Scientist: The target is secondary thiamine-phosphate synthase enzyme: MVCLNYEIELSSSARTDIFDVTEEVQKVVLQSGLKKGLVTVHTPGSTAAVTTIEYESGALSDFTRVLENLAPVDGEYAHNARWGDGNGYSHVRAALLGPSLCVPVKDGGALLGAWQQIIVLDFDNRPRKRRVIIQVLGERG

The starting antibody Fv, numbered sequentially along each chain, is: VH: QVQLVQSGAEVKKPGASVKVSCKASGYTFTKHDMHWVRQAPGQGLEWMGYIYPESGSTKYNEKFKGKATMTSDTSASTAYMELSSLRSDDTAVYYCARLEKPMGIALDYWGQGTTVTVSS VL: DIVMTQSPSTLSASVGDRVTITCKASQSTVDGPAWYQQKPGKAPKLLISDSSKLQSGVPSRFSGSGSGTEFTLTISSLQPDDFATYFCQQSQNRGSTFGQGTKLEIK

A model of the two together, with the target as the first chain:
């Protein structure tokens, strides 16, 4: 039984960024040598999230439009009134999606469909560096 | 009756560009990805990328980013693949191939291939 | 990127033989691979999708099997028309990868 942590860093803009991290996750899983197990993808922080989508412009556009409808950038948020930072929408969007994703692993591969990409969303309203933790847990063989 | 008909053979000098066409018929052009596959003389098949005509979404093999550009004209049911800054090692047969179904894997119909020859 | 490794590179066989071509993926995926036949000067032809689904019009002597990282194409009784080059194909993360091919030659 092995448990290994890997980390990648993403550089975000001053608006929502959606990063496809699938290649990095599959590299980590492959290098782990796991025969079976789990991989967890997690972004520390309250203004980022992890989920899956087909990473193509139409799906991303649709998703962005729905996020704006649910938690508008210019909406009224009690968070903004208390803290004055203007990122209430970021916290809400992140909480709706969640910060972590777990995918089964078999024979050095995360069991994703060909059209299923792992994405990290950074909702913060300023540029920053965002950590992504990739943890594998399982048996090598 | 699905048919993919590609443009004819091209002979080019190094540094030139070439644009290969792939005219589709017998199916709803916008609902299937169109892939491009290269085969250098005596070599195997090498995936280059695809375009999804309905949205214009593309994915390229990293090896061909900056070299290949994939586009489509939905009114003409035609996909295009353009190669820039041609070199002699770009000499190959280039195929277009249709993805069998939305979000599928297999390429069920192929064009006849377009031979591109790059020589000084 | 997923890597597909075919074996053997070249296979010599006689009409009537049972032949097996193997394709090994560098990691498991959810999707089953495709198999193609290519004759000299011709475009590839899809034989099998999703590991084992035979395409319409493909003779039943062709079959596919396997799971995880190891997949096979089998021709149960080789016919003269079957001498060709065979490729496997898998996809990962919206991209595709072909094996390097297996040339099936008459003995």
């Amino acid at each position: 039984m092995v448990c290994l942590n890997y980390e990648i860093e993403l550089s975000s803009s001053a608006r929502t960024d959606i990063f496809d991290v699938t290649e990095e996750v599959q590299k980590v899983v492959l290098q782990s040598g796991l025969k079976k197990g789990l991989v967890t993808v997690h972004t520390p922080g309250s203004t980022a999230a992890v989920t899956t989508i087909e990473y193509e412009s139409g799906a991303l556009s649709d998703f962005t439009r729905v996020l704006e409808n649910l938690a508008p950038v210019d909406g009224e948020y009690a968070h903004n009134a208390r803290w004055g930072d203007g990122n209430g929408y970021s916290h809400v969007r992140a909480a709706l999606l969640g910060p972590s994703l777990c995918v089964p692993v078999k024979d050095g591969g995360a069991l994703l469909g060909a059209w299923q990409q792992i994405i990290v969303l950074d909702f913060d309203n300023r540029p920053r560096k965002r950590r992504v933790i990739i943890q594998v847990l399982g048996e090598r063989g | 009756q699905v048919q993919l008909v590609q443009s004819g053979a091209e002979v080019k000098k190094p540094g030139a560009s070439v644009k290969v066409s792939c005219k589709a018929s017998g199916y709803t052009f916008t609902k299937h990805d169109m892939h491009w596959v290269r085969q250098a003389p005596g070599q195997g098949l090498e995936w280059m990328g695809y375009i999804y005509p309905e949205s214009g979404s593309t994915k390229y093999n990293e090896k061909f980013k900056g070299k290949a550009t994939m586009t489509s004209d939905t009114s003409a049911s035609t996909a295009y693949m353009e190669l820039s800054s041609l070199r002699s090692d770009d000499t190959a047969v280039y195929y277009c191939a249709r993805l069998e179904k939305p979000m599928g894997i297999a390429l069920d119909y192929w064009g006849q291939g377009t031979t591109v020859t790059v020589s000084s | 990127d997923i890597v597909m490794t075919q074996s053997p590179s070249t296979l010599s066989a006689s009409v009537g033989d049972r032949v097996t071509i193997t394709c090994k993926a560098s990691q498991s995926t959810v999707d089953g691979p495709a198999w193609y036949q290519q004759k000299p000067g011709k475009a590839p032809k899809l034989l099998i999708s999703d590991s084992s689904k035979l395409q319409s019009g493909v003779p039943s002597r062709f079959s596919g099997s396997g799971s995880g990282t190891e997949f096979t194409l089998t021709i149960s009784s080789l016919q003269p028309d079957d001498f060709a080059t065979y490729f496997c194909q898998q996809s990962q993360n919206r991209g595709s990868t072909f094996g390097q091919g297996t040339k099936l030659e008459i003995k």

Colleague: All structures and binding changes here are computed, and none is confirmed by measurement.

Scientist: In the first round, does VL R94S enhance binding?

Colleague: No, predicted binding is diminished. In CDR-L3, R94 hydrogen-bonds to the backbone of target Y55, lies against Y55, W115 and Q117, and pairs its backbone with that of A114. The variant has no reliable pose, but serine is probably too short to span that surface.

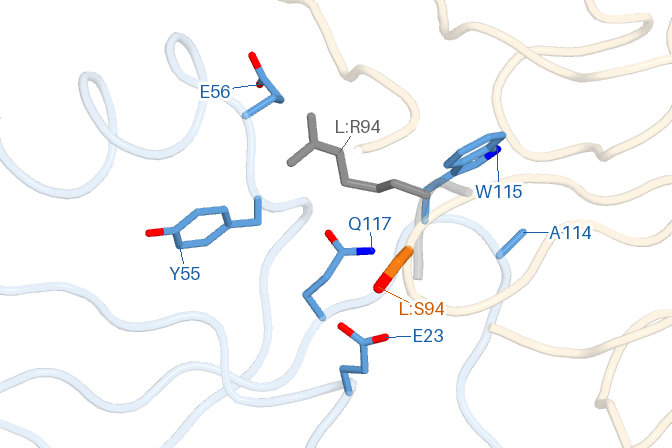
VL R94S is shown with target Y55, A114, W115 and Q117, with the old side chain gray, the new one orange and target residues blue. Each close-up shows one of several predicted models, with close polar atoms joined by dashes; the text goes by what most predictions agree on, which may be fewer bonds.

Scientist: How does VH S57L compare with the starting design?

Colleague: It is predicted to bind far more weakly. This CDR-H2 serine only grazes target E56 and the target's own S57. Leucine's placement is uncertain, but that polar edge may not accommodate a larger, oily group.

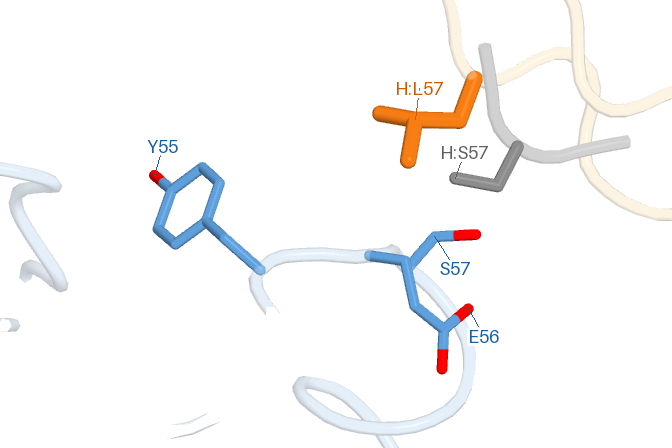
VH S57L is shown with target Y55, E56 and S57.

Scientist: Does binding rise after VH M103E with VL S91R?

Colleague: No, computed binding falls steeply. VH M103 in CDR-H3 rests on target W115 and makes a backbone hydrogen bond to it, while VL S91 just brushes target A114. Burying new charges there could be costly, but there is no dependable structure, and the two effects cannot be separated.

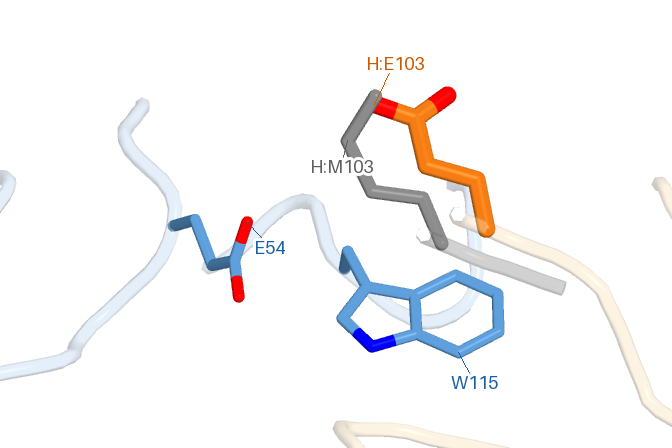
VH M103E is shown with target E54 and W115.

Scientist: What's the likely effect of VL Q27N with VL R94M?

Colleague: Likely a large loss in binding. Q27 in CDR-L1 hydrogen-bonds to target Q26 and the G108 backbone, and sits against G108 and G109. The new contacts are unresolved. Asparagine may fall short of those partners, and methionine lacks arginine's hydrogen-bonding tip, so either mutation could contribute.

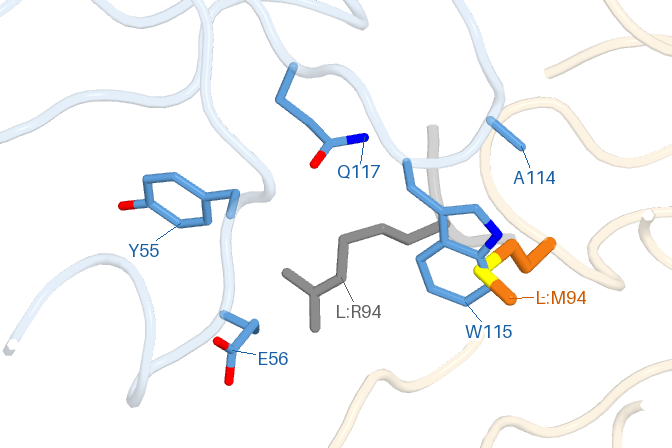
VL R94M is overlaid on the earlier design's pose, with target Y55, W115 and Q117.

Scientist: Does VL R94F reduce affinity?

Colleague: Yes, it reduces predicted affinity. The ring cannot be placed with confidence. Since serine also loses here, I infer that the site favors arginine's combination of reach and polarity, which bulk alone does not replace.

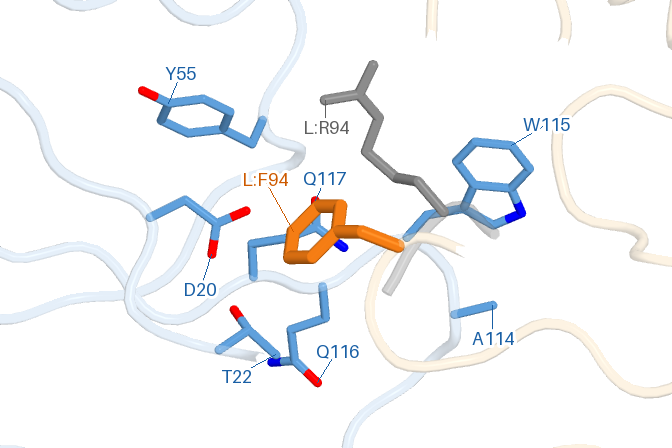
VL R94F is overlaid on the earlier design's pose, with target D20, Y55, W115 and Q117.

Scientist: Is binding enhanced by VH S57H?

Colleague: No, it is predicted to be greatly diminished. No trustworthy pose shows what replaces serine's light touch on target E56 and S57. Polar histidine fares as poorly as leucine, which suggests that size matters more than oiliness.

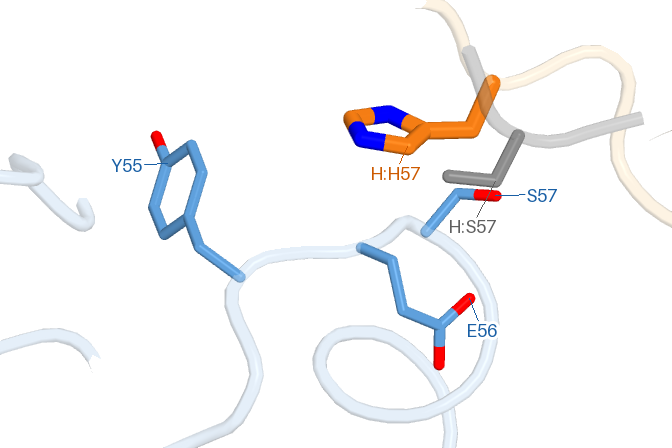
VH S57H is shown with target Y55, E56 and S57.

Scientist: How does VL Q27I compare with the best design so far?

Colleague: It is expected to bind more weakly than that design, which is still the starting one. Its geometry is uncertain, but isoleucine's side chain cannot make glutamine's hydrogen bonds to target Q26 and G108, a plausible reason for the loss.

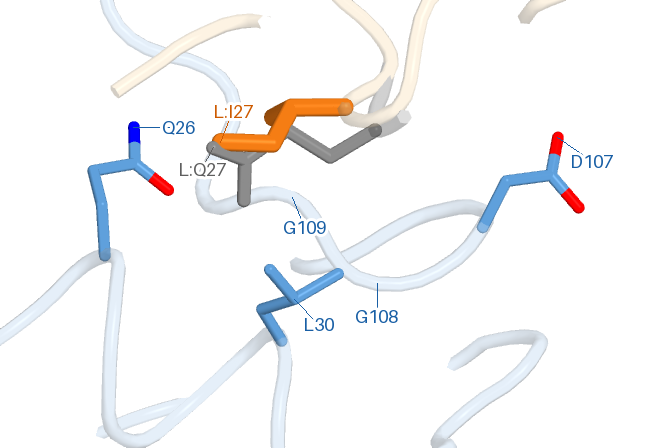
VL Q27I is overlaid on the earlier design's pose, with target Q26, G108 and G109.

Scientist: Does binding rise after VL D31R with VL R94G?

Colleague: No, modelled binding falls. D31 in CDR-L1 hydrogen-bonds to the backbone of target A114. Arginine is unlikely to fill that role, and glycine removes the side chain lying across target Y55, W115 and Q117. Without a settled pose, both remain possible causes.

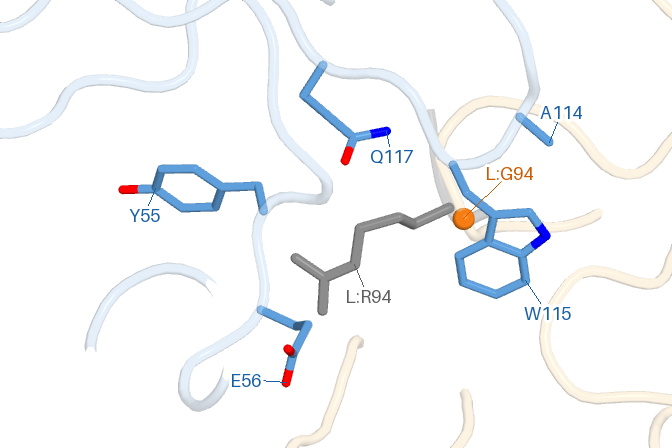
VL R94G is overlaid on the earlier design's pose, with target Y55, A114, W115 and Q117.

Scientist: What's the likely effect of VL S91N?

Colleague: Likely a large loss. Serine hardly meets target A114 and the variant has no clear pose, so the contacts don't explain it. Perhaps a larger residue disturbs the shape of CDR-L3.

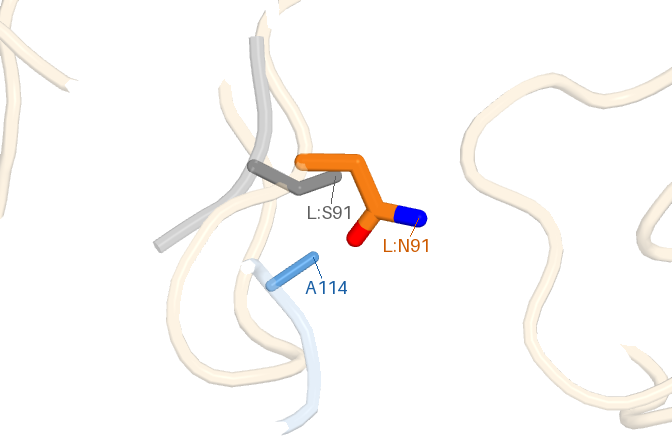
VL S91N is shown with target A114.

Scientist: Does VH G104S reduce affinity?

Colleague: No, it raises predicted affinity, and the mutation is carried forward. Serine keeps glycine's backbone hydrogen bond to target W115. Meanwhile, VH M103 loses its own bond to W115, and VL Q27 stops resting on target G108. These contacts don't account for the gain, though serine might steady CDR-H3 by being less flexible than glycine.

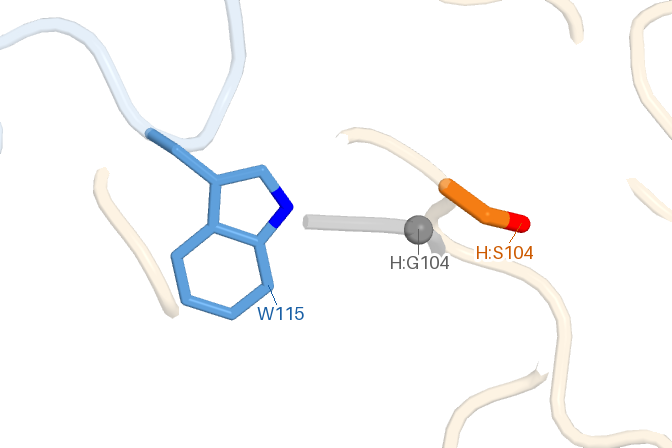
VH G104S is shown with target W115.

Scientist: Is binding enhanced by adding VL S96F?

Colleague: Yes, predicted binding is enhanced, so it joins VH G104S in the best design so far. The serine has no lasting target contact, whereas phenylalanine reaches from CDR-L3 to target W115. Its ring probably helps bury the tryptophan's broad aromatic surface.

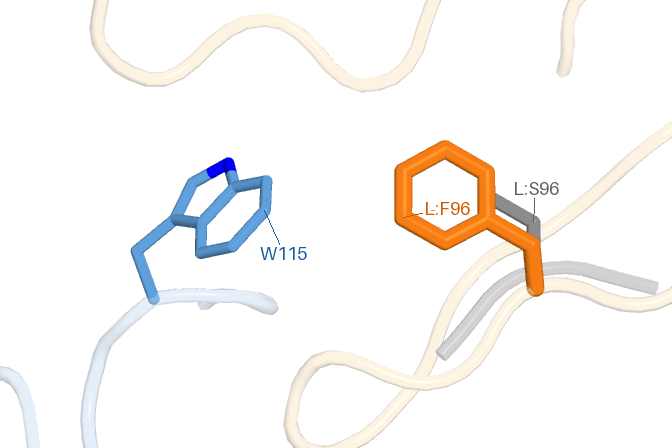
VL S96F is shown with target W115.

Scientist: How does adding VH D33K with VL G95K compare with that design?

Colleague: The variant is predicted to bind more tightly, and both mutations stay. In CDR-H1, D33 only skims target W115, while K33 lies against it and forms a salt bridge with target E54. VL position 95 goes from no steady contact to a glancing one with target E23. Elsewhere, VH Y52 now meets target E56, and VL R94 gains a salt bridge with target D20. Positive charge seems to suit this acidic surface, but neither mutation is tested alone, so the credit belongs to the pair.

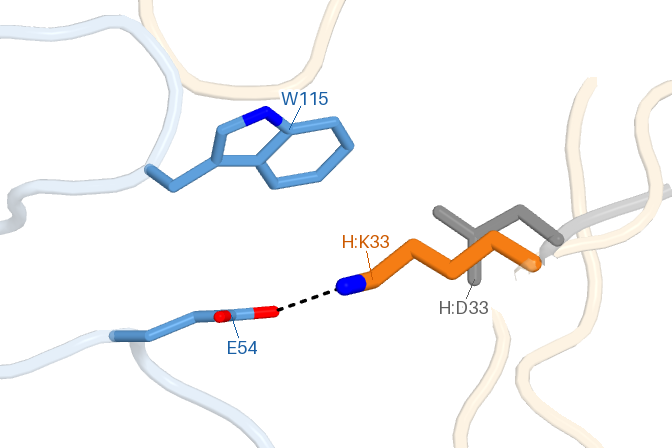
VH D33K is shown with target E54 and W115.

Scientist: Does binding rise after VH Y52F with VL S91N?

Colleague: No, computed binding falls sharply, and neither is kept. VH F52 sits against target E56 as the tyrosine does, and VL N91 contacts target A114 more fully than serine, so no lost contact explains it. S91N alone does badly in the starting design, making it the likelier cause, though Y52F's effect is unknown.

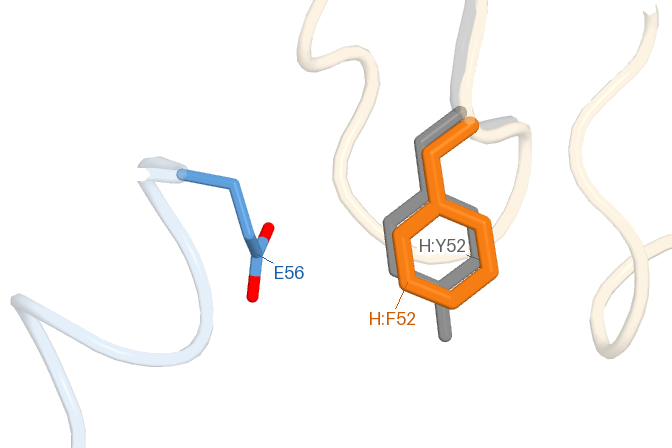
VH Y52F is shown with target E56.

Scientist: What's the likely effect of VL D31R as the only new mutation?

Colleague: Likely a large loss against the best design so far. Aspartate presumably accepts its hydrogen bond from the backbone NH of target A114. Arginine's position is unresolved, but its longer side chain is a donor and would be a poor substitute.

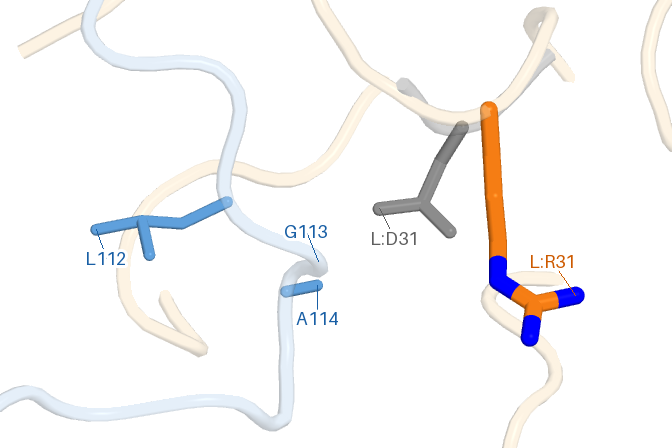
VL D31R is overlaid on the earlier design's pose, with target L112, G113 and A114.

Scientist: Which design is best overall?

Colleague: The one carrying VH D33K, VH G104S, VL G95K and VL S96F. It is predicted to bind far better than the start, with moderate confidence in the modelled interface. Its sequence is: VH: QVQLVQSGAEVKKPGASVKVSCKASGYTFTKHKMHWVRQAPGQGLEWMGYIYPESGSTKYNEKFKGKATMTSDTSASTAYMELSSLRSDDTAVYYCARLEKPMSIALDYWGQGTTVTVSS VL: DIVMTQSPSTLSASVGDRVTITCKASQSTVDGPAWYQQKPGKAPKLLISDSSKLQSGVPSRFSGSGSGTEFTLTISSLQPDDFATYFCQQSQNRKFTFGQGTKLEIK

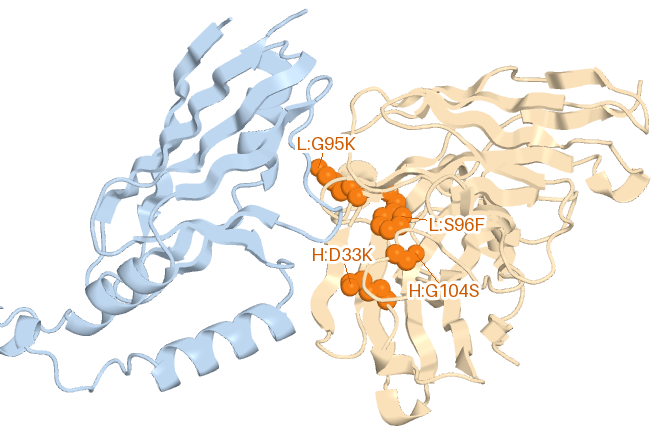
The final complex shows the target in pale blue and the binder in pale orange, with side chains that differ from the start as orange spheres.

Scientist: What does this target want from a binder?

Colleague: The predictions favor surrounding target W115 with aromatic rings and long side chains: VH K33, Y50 and L99, and VL R94 and F96, with a backbone hydrogen bond from VH S104. They also favor positive charge toward the nearby acids, with VL R94 meeting target D20, and the jointly introduced VH K33 and VL K95 near target E54 and E23. In CDR-L1, they favor keeping the polar VL Q27 and D31 for the backbones of target G108 and A114, while the nonpolar VL V30 covers target L111 and L112.

They argue against replacing VL R94, putting isoleucine at VL 27 or reversing the charge at VL 31, and against the charged pair VH M103E and VL S91R. They also favor keeping serine at VH 57 and VL 91, where the starting contacts are slight but every variant with a larger side chain is predicted to bind far more weakly.